Scientist: The target is thioredoxin from Paenibacillus.

Target sequence: MKELAELTEKELLGRLAEPGNREAVLFFTPLCGTCKVAERMLQVVEASGKAIPLHKLNINYARELRQRWQIASVPCLVVVEAGEVQAREYAMHGVDFLFDLLKEA

Starting binder: PRRRYTRDDIRRLMEALYRLAEEAREENGEMSLEEALRELGMLSALVDMFMEVYDVSREEALRRFLRQIRALQQ

In silico complex, binder last:
């Protein structure tokens, strides 16, 4: 199972500047155990073939978005649509919650 | 009202969980499939989804879920 594709902040800002469909970003840091748990659940959701685009972003290199989206801690899953935050989740709950949140319509 | 999950959704998630569990077992060759599923911590949520999709008790859902997971090993 492949890790989530990682974006730089510049790449994500570029995606946000264009009109776009719903997508999600997991903010993380290296050596964060709870972030690894969150990523494993997201890998299962992504592998189901039904998920909106999923990426991860190292918060240590995300100063603008950390501030803009008021990311208080990691892991944090942000769902964005058309440049607007639709969800900001710190408690991943379980793979059932994440699947429901992230599946394409 | 529409169901939140389909039977196809469950199948896809179970297959994905199975693949992740097999990767964990490859890293630890002595780990059983049941141990790997338990350590991944996703079993309860998938069983709950199974209960909802198939409209069965938790005991029945768990029994059928584990049967399907074991079938994927072959």
């Amino acid at each position: 199972m492949k890790e989530l594709a990682e974006l730089t902040e510049k790449e994500l800002l570029g995606r946000l500047a264009e009109p776009g469909n719903r997508e999600a970003v997991l903010f993380f840091t290296p050596l964060c155990g709870t972030c690894k748990v969150a990523e494993r659940m997201l890998q299962v959701v992504e592998a189901s073939g039904k998920a909106i685009p999923l990426h991860k972003l190292n918060i240590n290199y995300a100063r603008e978005l950390r501030q803009r989206w008021q990311i208080a801690s990691v892991p944090c899953l942000v769902v964005v649509e058309a440049g607007e935050v639709q969800a900001r989740e710190y408690a991943m709950h379980g793979v059932d919650f994440l699947f429901d949140l992230l599946k394409e319509a | 009202p529409r169901r939140r999950y389909t039977r196809d959704d469950i199948r896809r998630l179970m297959e994905a969980l199975y693949r992740l569990a097999e990767e964990a077992r490859e890293e630890n060759g002595e780990m059983s499939l049941e141990e790997a599923l338990r350590e991944l911590g996703m079993l309860s949520a998938l069983v709950d989804m199974f209960m909802e999709v198939y409209d069965v008790s938790r005991e029945e859902a768990l029994r059928r879920f584990l049967r399907q997971i074991r079938a994927l090993q072959q």

All structures here, and every gain, loss or lack of change in binding, are computed rather than measured.

The first trial gives the binder L13Y, R19K, E23Y and A45L. What happens?

Colleague: On the target, binder Leu13 rests against Val44, Ser48 and Phe99, Arg19 grazes Met1, Glu23 hydrogen-bonds to Met1's backbone, and Ala45 meets Asp96. The variant is predicted to bind far more weakly, with no reliable placement. Tyrosine may crowd the leucine's site, but the mutations cannot be separated.

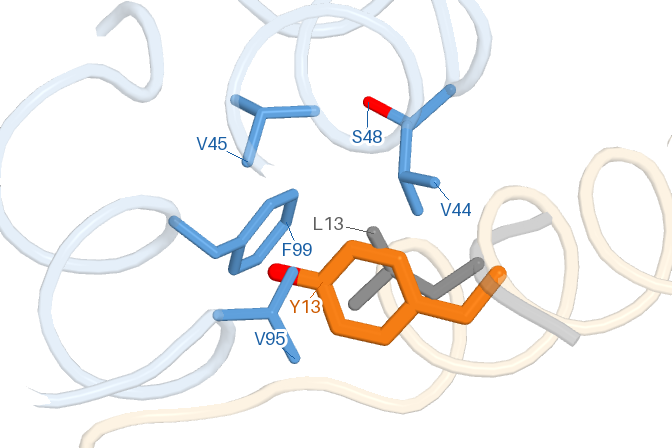
L13Y overlaid on the earlier pose, with the old side chain gray, the new one orange, and target residues including Val44, Ser48 and Phe99 blue. Each close-up shows one of several predicted models, with close polar atoms joined by dashes; the description keeps to bonds found in a majority of the models.

Scientist: So the start remains our reference. What about R12K, L13R, A45N and L46V?

Colleague: Besides binder Leu13 and Ala45, this replaces Arg12, hydrogen-bonded to target Ser48's backbone, and Leu46, against target Val95. Computed binding goes down sharply, and no pose is trustworthy. Putting a charge in Leu13's largely nonpolar site is one plausible cause.

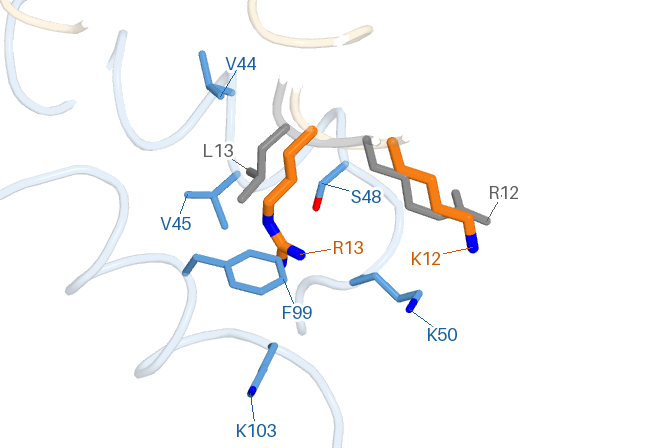
L13R and R12K overlaid on the earlier pose, near target Val44, Ser48 and Phe99.

Scientist: And A45S alone?

Colleague: Binder Ala45, in helix 3, sits against target Asp96. The variant is predicted to bind more tightly and becomes the reference. Serine lies against target Gly94 and Val95, and binder Met42 gains contact with target Arg40. A small polar side chain probably suits this spot beside the target's backbone.

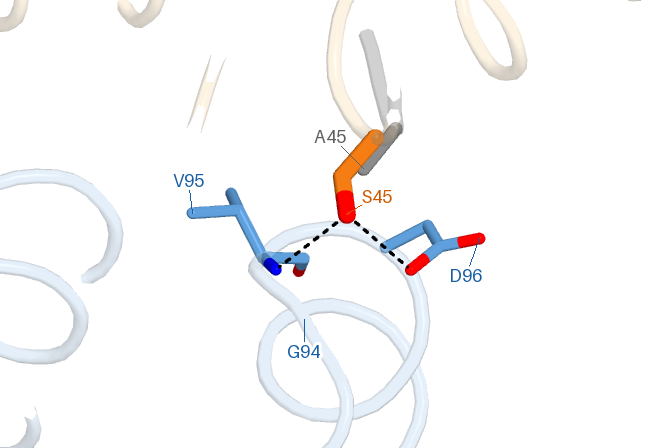
A45S beside target Gly94, Val95 and Asp96.

Scientist: What do R19I, L20V, E23D and M42I do?

Colleague: Binder Arg19, Leu20 and Glu23 surround target Met1, with the leucine also reaching target Arg40. Binder Met42 nestles among target Arg40, Met41, Val44 and Val95. The set is predicted to be strongly deleterious, leaving no dependable pose. The shorter side chains may fail to reach their partners.

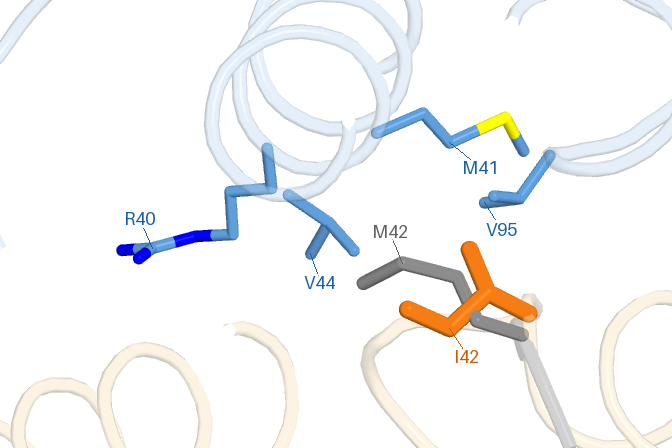
M42I with target Arg40, Met41, Val44 and Val95.

Scientist: How about T6D, E23V, S45Q and D48Y?

Colleague: Binder Thr6 brushes target Lys50, Glu23 holds target Met1, Ser45 meets target Gly94 and Val95, and Asp48 lies near the like-charged target Asp96. Computed binding falls a long way. Glutamine adds a hydrogen bond to target Val95's backbone, but valine cannot keep the one to target Met1, which may contribute to the loss.

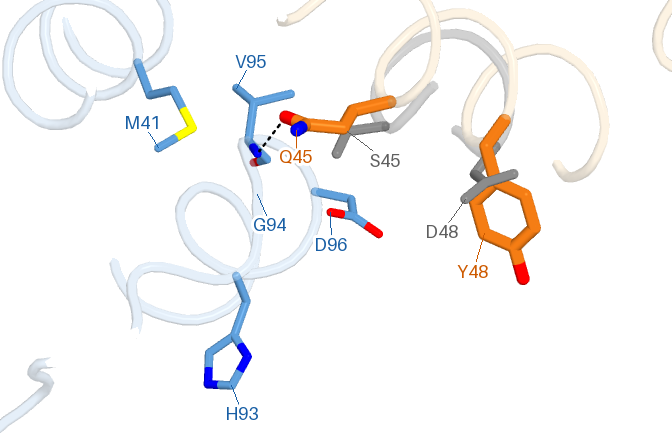
S45Q and D48Y near target Gly94, Val95 and Asp96.

Scientist: Next are R12A, D48R, S57D and A71E.

Colleague: Binder Arg12 leans on target Ser48 and Asp48 faces target Asp96, while binder Ser57 and Ala71 have no lasting target contact. Computed binding goes up, and all four mutations enter the reference. Binder Ala12 fits against target Ser48 and Lys50, and binder Arg48 forms a salt bridge with target Asp96. Turning repulsion into attraction is a likely contributor, though it is not isolated.

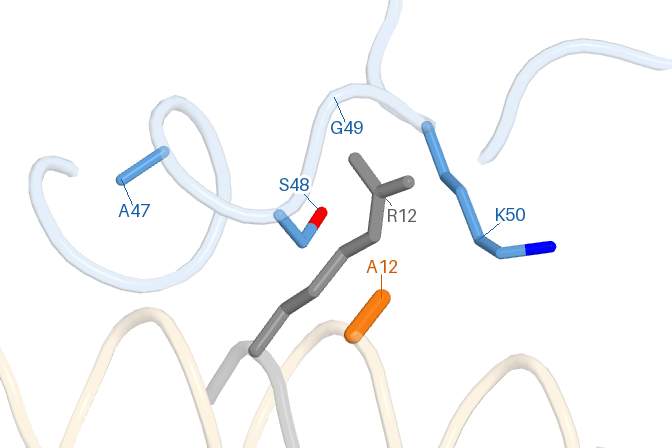
R12A beside target Ser48 and Lys50.

Scientist: What follows from L13I, L20D, L46P and R48K?

Colleague: Binder Leu13 touches target Val44, Ser48 and Phe99, Leu20 touches target Met1 and Arg40, Leu46 skims target Val95, and Arg48 pairs with target Asp96. This variant is predicted to bind more weakly. Lysine keeps the salt bridge and aspartate adds one with target Arg40, but isoleucine loses target Val44 and proline leaves the interface. Proline may also distort helix 3.

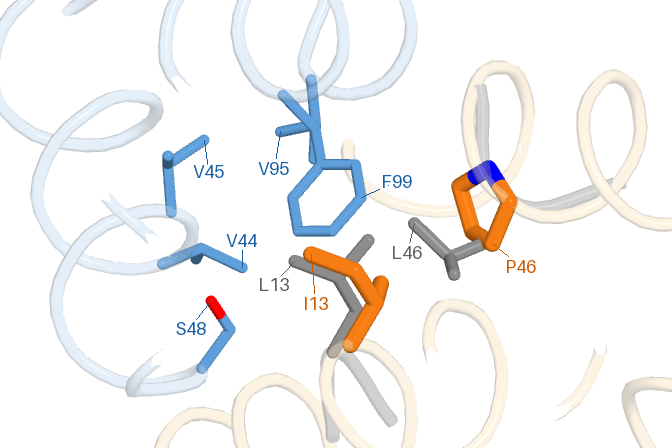
L13I and L46P with target Val44, Val95 and Phe99.

Scientist: And Y5F, R38Q and M49V?

Colleague: Binder Tyr5, in a loop, lies across target Asp96, Phe99 and Asp100, hydrogen-bonding to Asp96's backbone. Binder Met49 also meets that aspartate, whereas Arg38 has no stable target partner. The combination is predicted to be beneficial and becomes the reference. Phenylalanine and valine keep the packing, without tyrosine's hydrogen bond. Binder Leu46 settles onto target Val95, while Leu13 loses target Val44 and Ser48. These mixed changes do not clearly explain the gain.

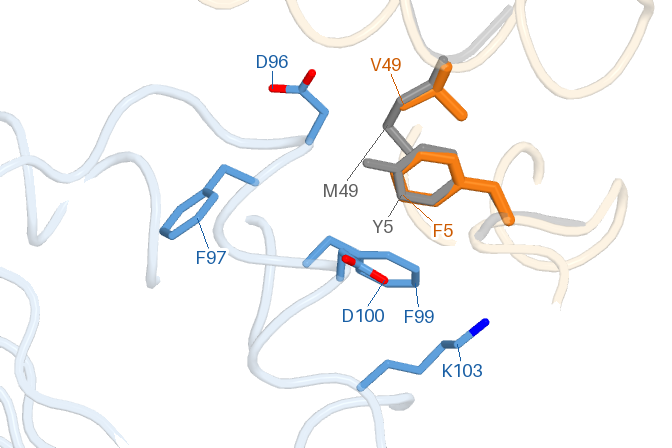
Y5F and M49V near target Asp96, Phe99 and Asp100.

Scientist: What does R64E do?

Colleague: Binder Arg64, in helix 4, makes no persistent contact with the target. Computed binding goes down. Glutamate makes none either, so contacts offer no explanation, although reversing a charge could affect the fold or longer-range electrostatics.

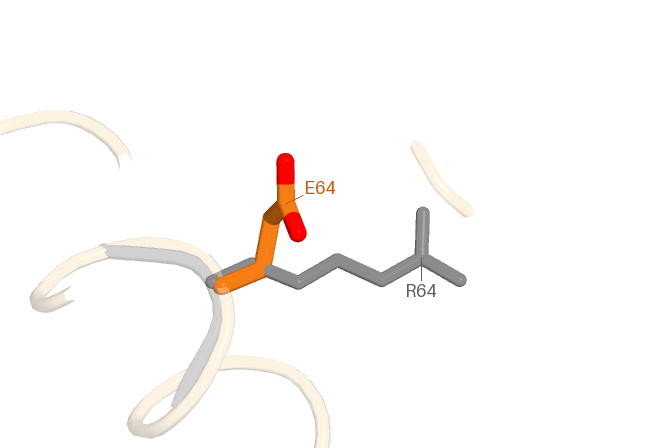
R64E, with no target residue close enough to draw.

Scientist: How do A12L, L13H, L20E and L40E fare?

Colleague: Binder Ala12 adjoins target Ser48 and Lys50, Leu13 meets target Phe99, and binder Leu20 and Leu40 both touch target Arg40. The design is predicted to bind much more weakly and cannot be placed with confidence. Trading three leucines for polar residues may undermine both interface and fold.

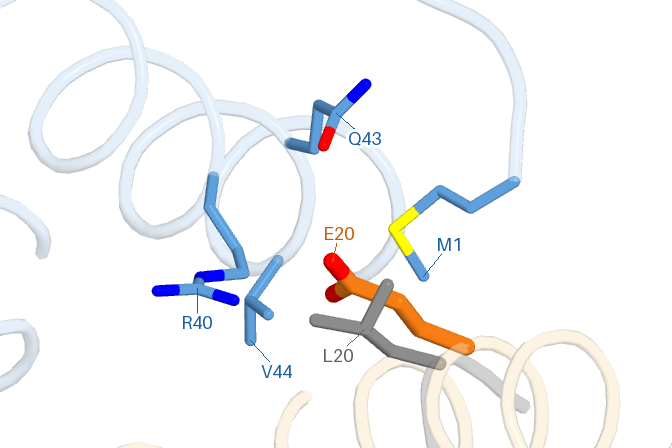
L20E overlaid on the earlier pose, near target Met1 and Arg40.

Scientist: What about R19V, S45G, L46Q and V49A?

Colleague: Binder Arg19 now hydrogen-bonds to target Ala47's backbone, and Ser45 to target Asp96 and Val95's backbone. Binder Leu46 and Val49 cover target Val95 and Asp96, respectively. Computed binding drops steeply. The new valine touches target Met1, but the helix 3 replacements only graze the target, suggesting that lost hydrogen bonds and looser packing both matter.

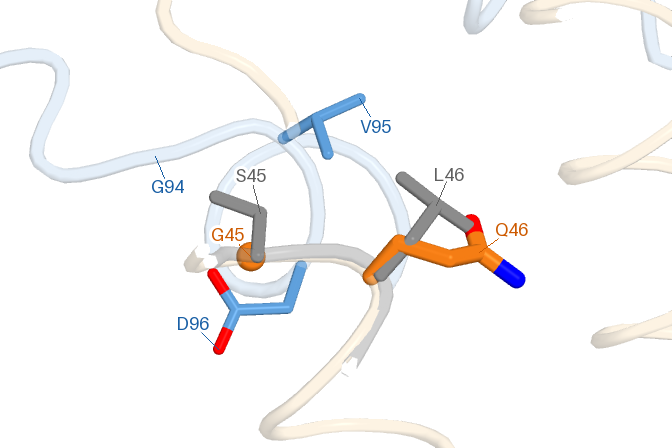
S45G and L46Q beside target Gly94, Val95 and Asp96.

Scientist: And L20I by itself?

Colleague: Binder Leu20 rests on target Met1 and Arg40. The mutation is predicted to be neutral and is not kept. Isoleucine shifts to target Gln43 and Val44, and binder Glu39 gains a backbone hydrogen bond with target Arg40, so the new contacts may offset the lost ones.

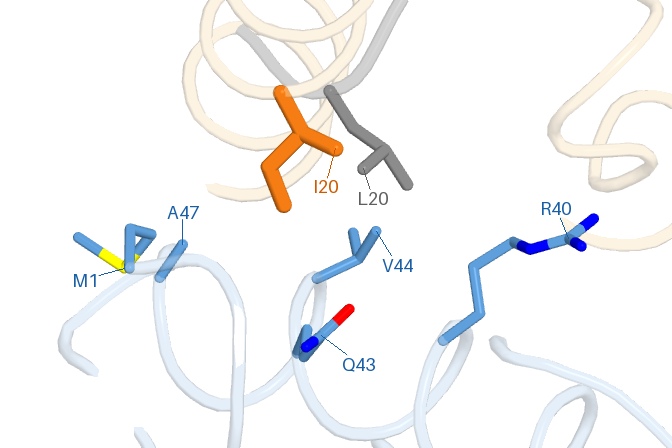
L20I among target Met1, Arg40, Gln43 and Val44.

Scientist: What comes of D8V, A16L, R19V and E23K?

Colleague: Binder Asp8 forms a salt bridge with target Lys50, Ala16 tucks against target Val44 and Ala47, and Arg19 and Glu23 hydrogen-bond to the target's backbone. These mutations are predicted to be highly deleterious, and no credible pose emerges. Leucine may be too bulky there, while the other changes probably disrupt polar contacts along helix 1.

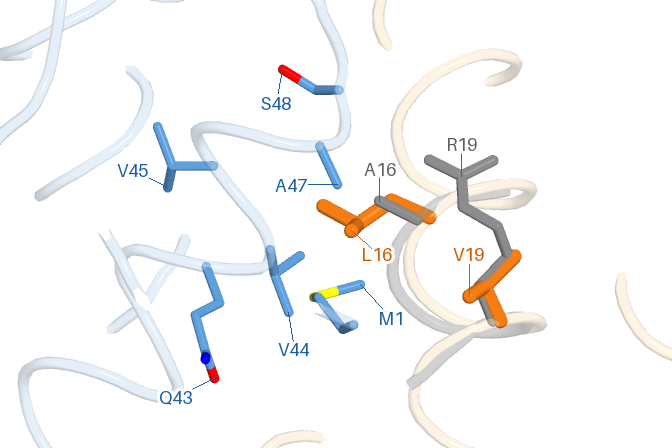
A16L and R19V overlaid on the earlier pose, near target Met1, Val44 and Ala47.

Scientist: How does M51R fare?

Colleague: Binder Met51 has no lasting partner on the target. Computed binding stays about level, and the reference stands. Arginine finds no partner either, consistent with a position outside the interface.

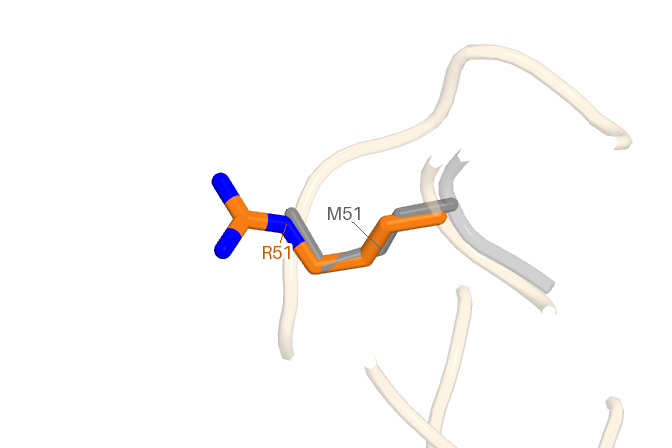
M51R, with no target residue near enough to show.

Scientist: What about L20I, N28R and M42I together?

Colleague: Binder Leu20 touches target Met1 and Arg40, Asn28 has no steady partner, and Met42 spans target Arg40, Met41, Val44 and Val95. The variant is predicted to bind more weakly. Both isoleucines lose target Arg40, and binder Ile42 also loses target Met41. Target Gln43 and Val44, newly reached by binder Ile20, apparently do not compensate.

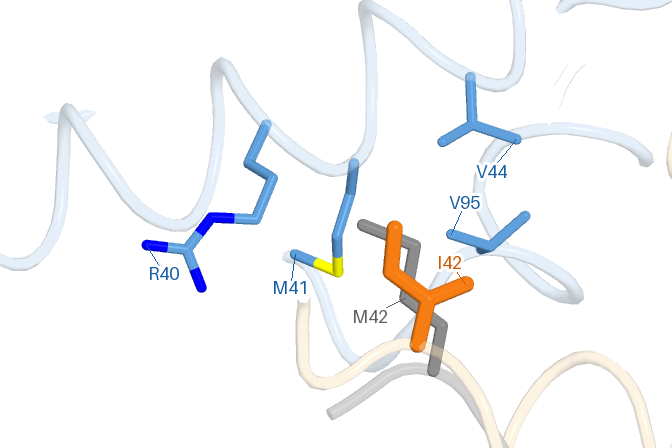
M42I amid target Arg40, Met41, Val44 and Val95.

Scientist: And M42I on its own?

Colleague: Binder Met42 starts in that same cluster. Computed binding goes down. Isoleucine retains only target Val95, while binder Ala16 loses target Val44 and Leu20 loses target Arg40. With this mutation isolated, the likely reading is that long, flexible methionine fills a space that a shorter, branched side chain cannot.

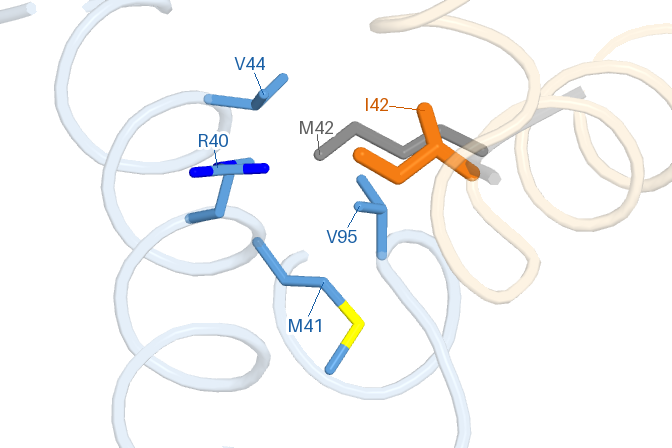
M42I alone, with target Arg40, Met41, Val44 and Val95.

Scientist: What happens with M14A, L20I and Y54F?

Colleague: Of these binder positions, only Leu20 steadily touches the target, at Met1 and Arg40. Computed binding goes down greatly. Isoleucine meets target Met1, Gln43 and Val44, and binder Met42 loses target Val95. Since L20I alone is predicted to be neutral, the other mutations may disturb the binder's internal packing.

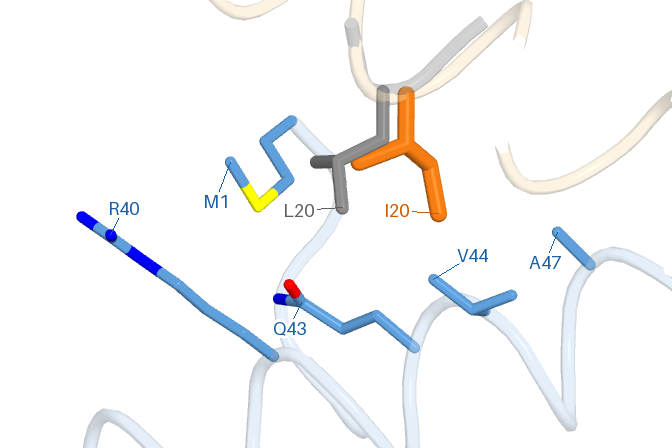
L20I near target Met1, Arg40, Gln43 and Val44.

Scientist: And N28R alone?

Colleague: Binder Asn28 has no sustained target contact. The mutation is predicted to be neutral and is not carried forward. Arginine also stays unengaged, though binder Asp9 gains contact with target Lys103. This supports M42I as the main liability in their earlier combination.

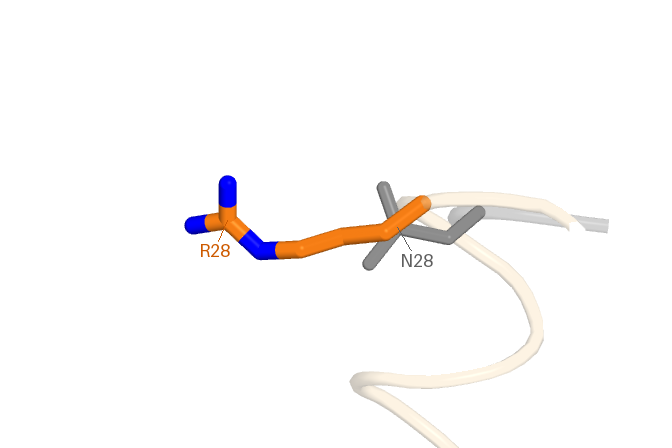
N28R, with no target residue within drawing range.

Scientist: Which design is best overall?

Colleague: The reference carrying Y5F, R12A, R38Q, A45S, D48R, M49V, S57D and A71E. It is predicted to bind far more tightly than the start, with a confidently modelled interface.

Final binder: PRRRFTRDDIRALMEALYRLAEEAREENGEMSLEEALQELGMLSSLVRVFMEVYDVDREEALRRFLRQIRELQQ

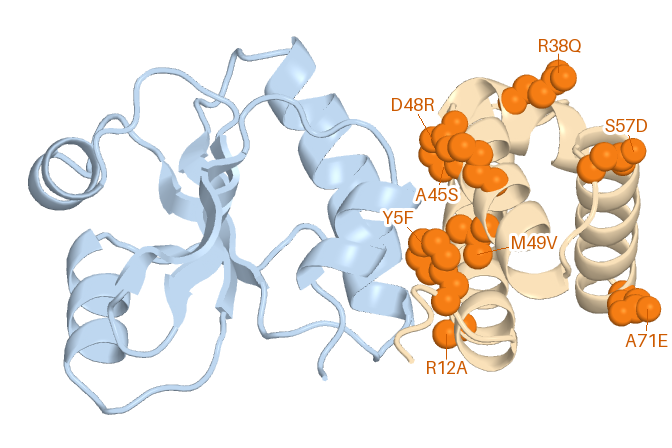
The whole final complex, with the target pale blue, the binder pale orange and side chains that differ from the start as orange spheres.

Scientist: What does this target want from a binder?

Colleague: The predictions favor nonpolar cover for target Met41, Val44, Val95 and Phe99. The binder supplies it with a long, flexible methionine at 42, leucines at 13 and 46, an aromatic ring at 5 and a small alanine at 16. Position 20 accepts leucine or isoleucine.

Around that patch, they favor matched polar groups. Serine at binder position 45, the only gain isolated to one mutation, hydrogen-bonds to target Val95 and Asp96 in the final model. Binder Arg48 and Arg4 pair with target Asp96 and Asp100, binder Asp8 and Asp9 complement target Lys50 and Lys103, and binder Arg19 and Glu23 hold the target's backbone.

The predictions argue directly against isoleucine at binder position 42 and glutamate at 64. Less certainly, because the mutations come in groups, they disfavor polar or larger residues at 13, acids at 20, bulk at 16 or 45, proline in helix 3, and replacing Glu23.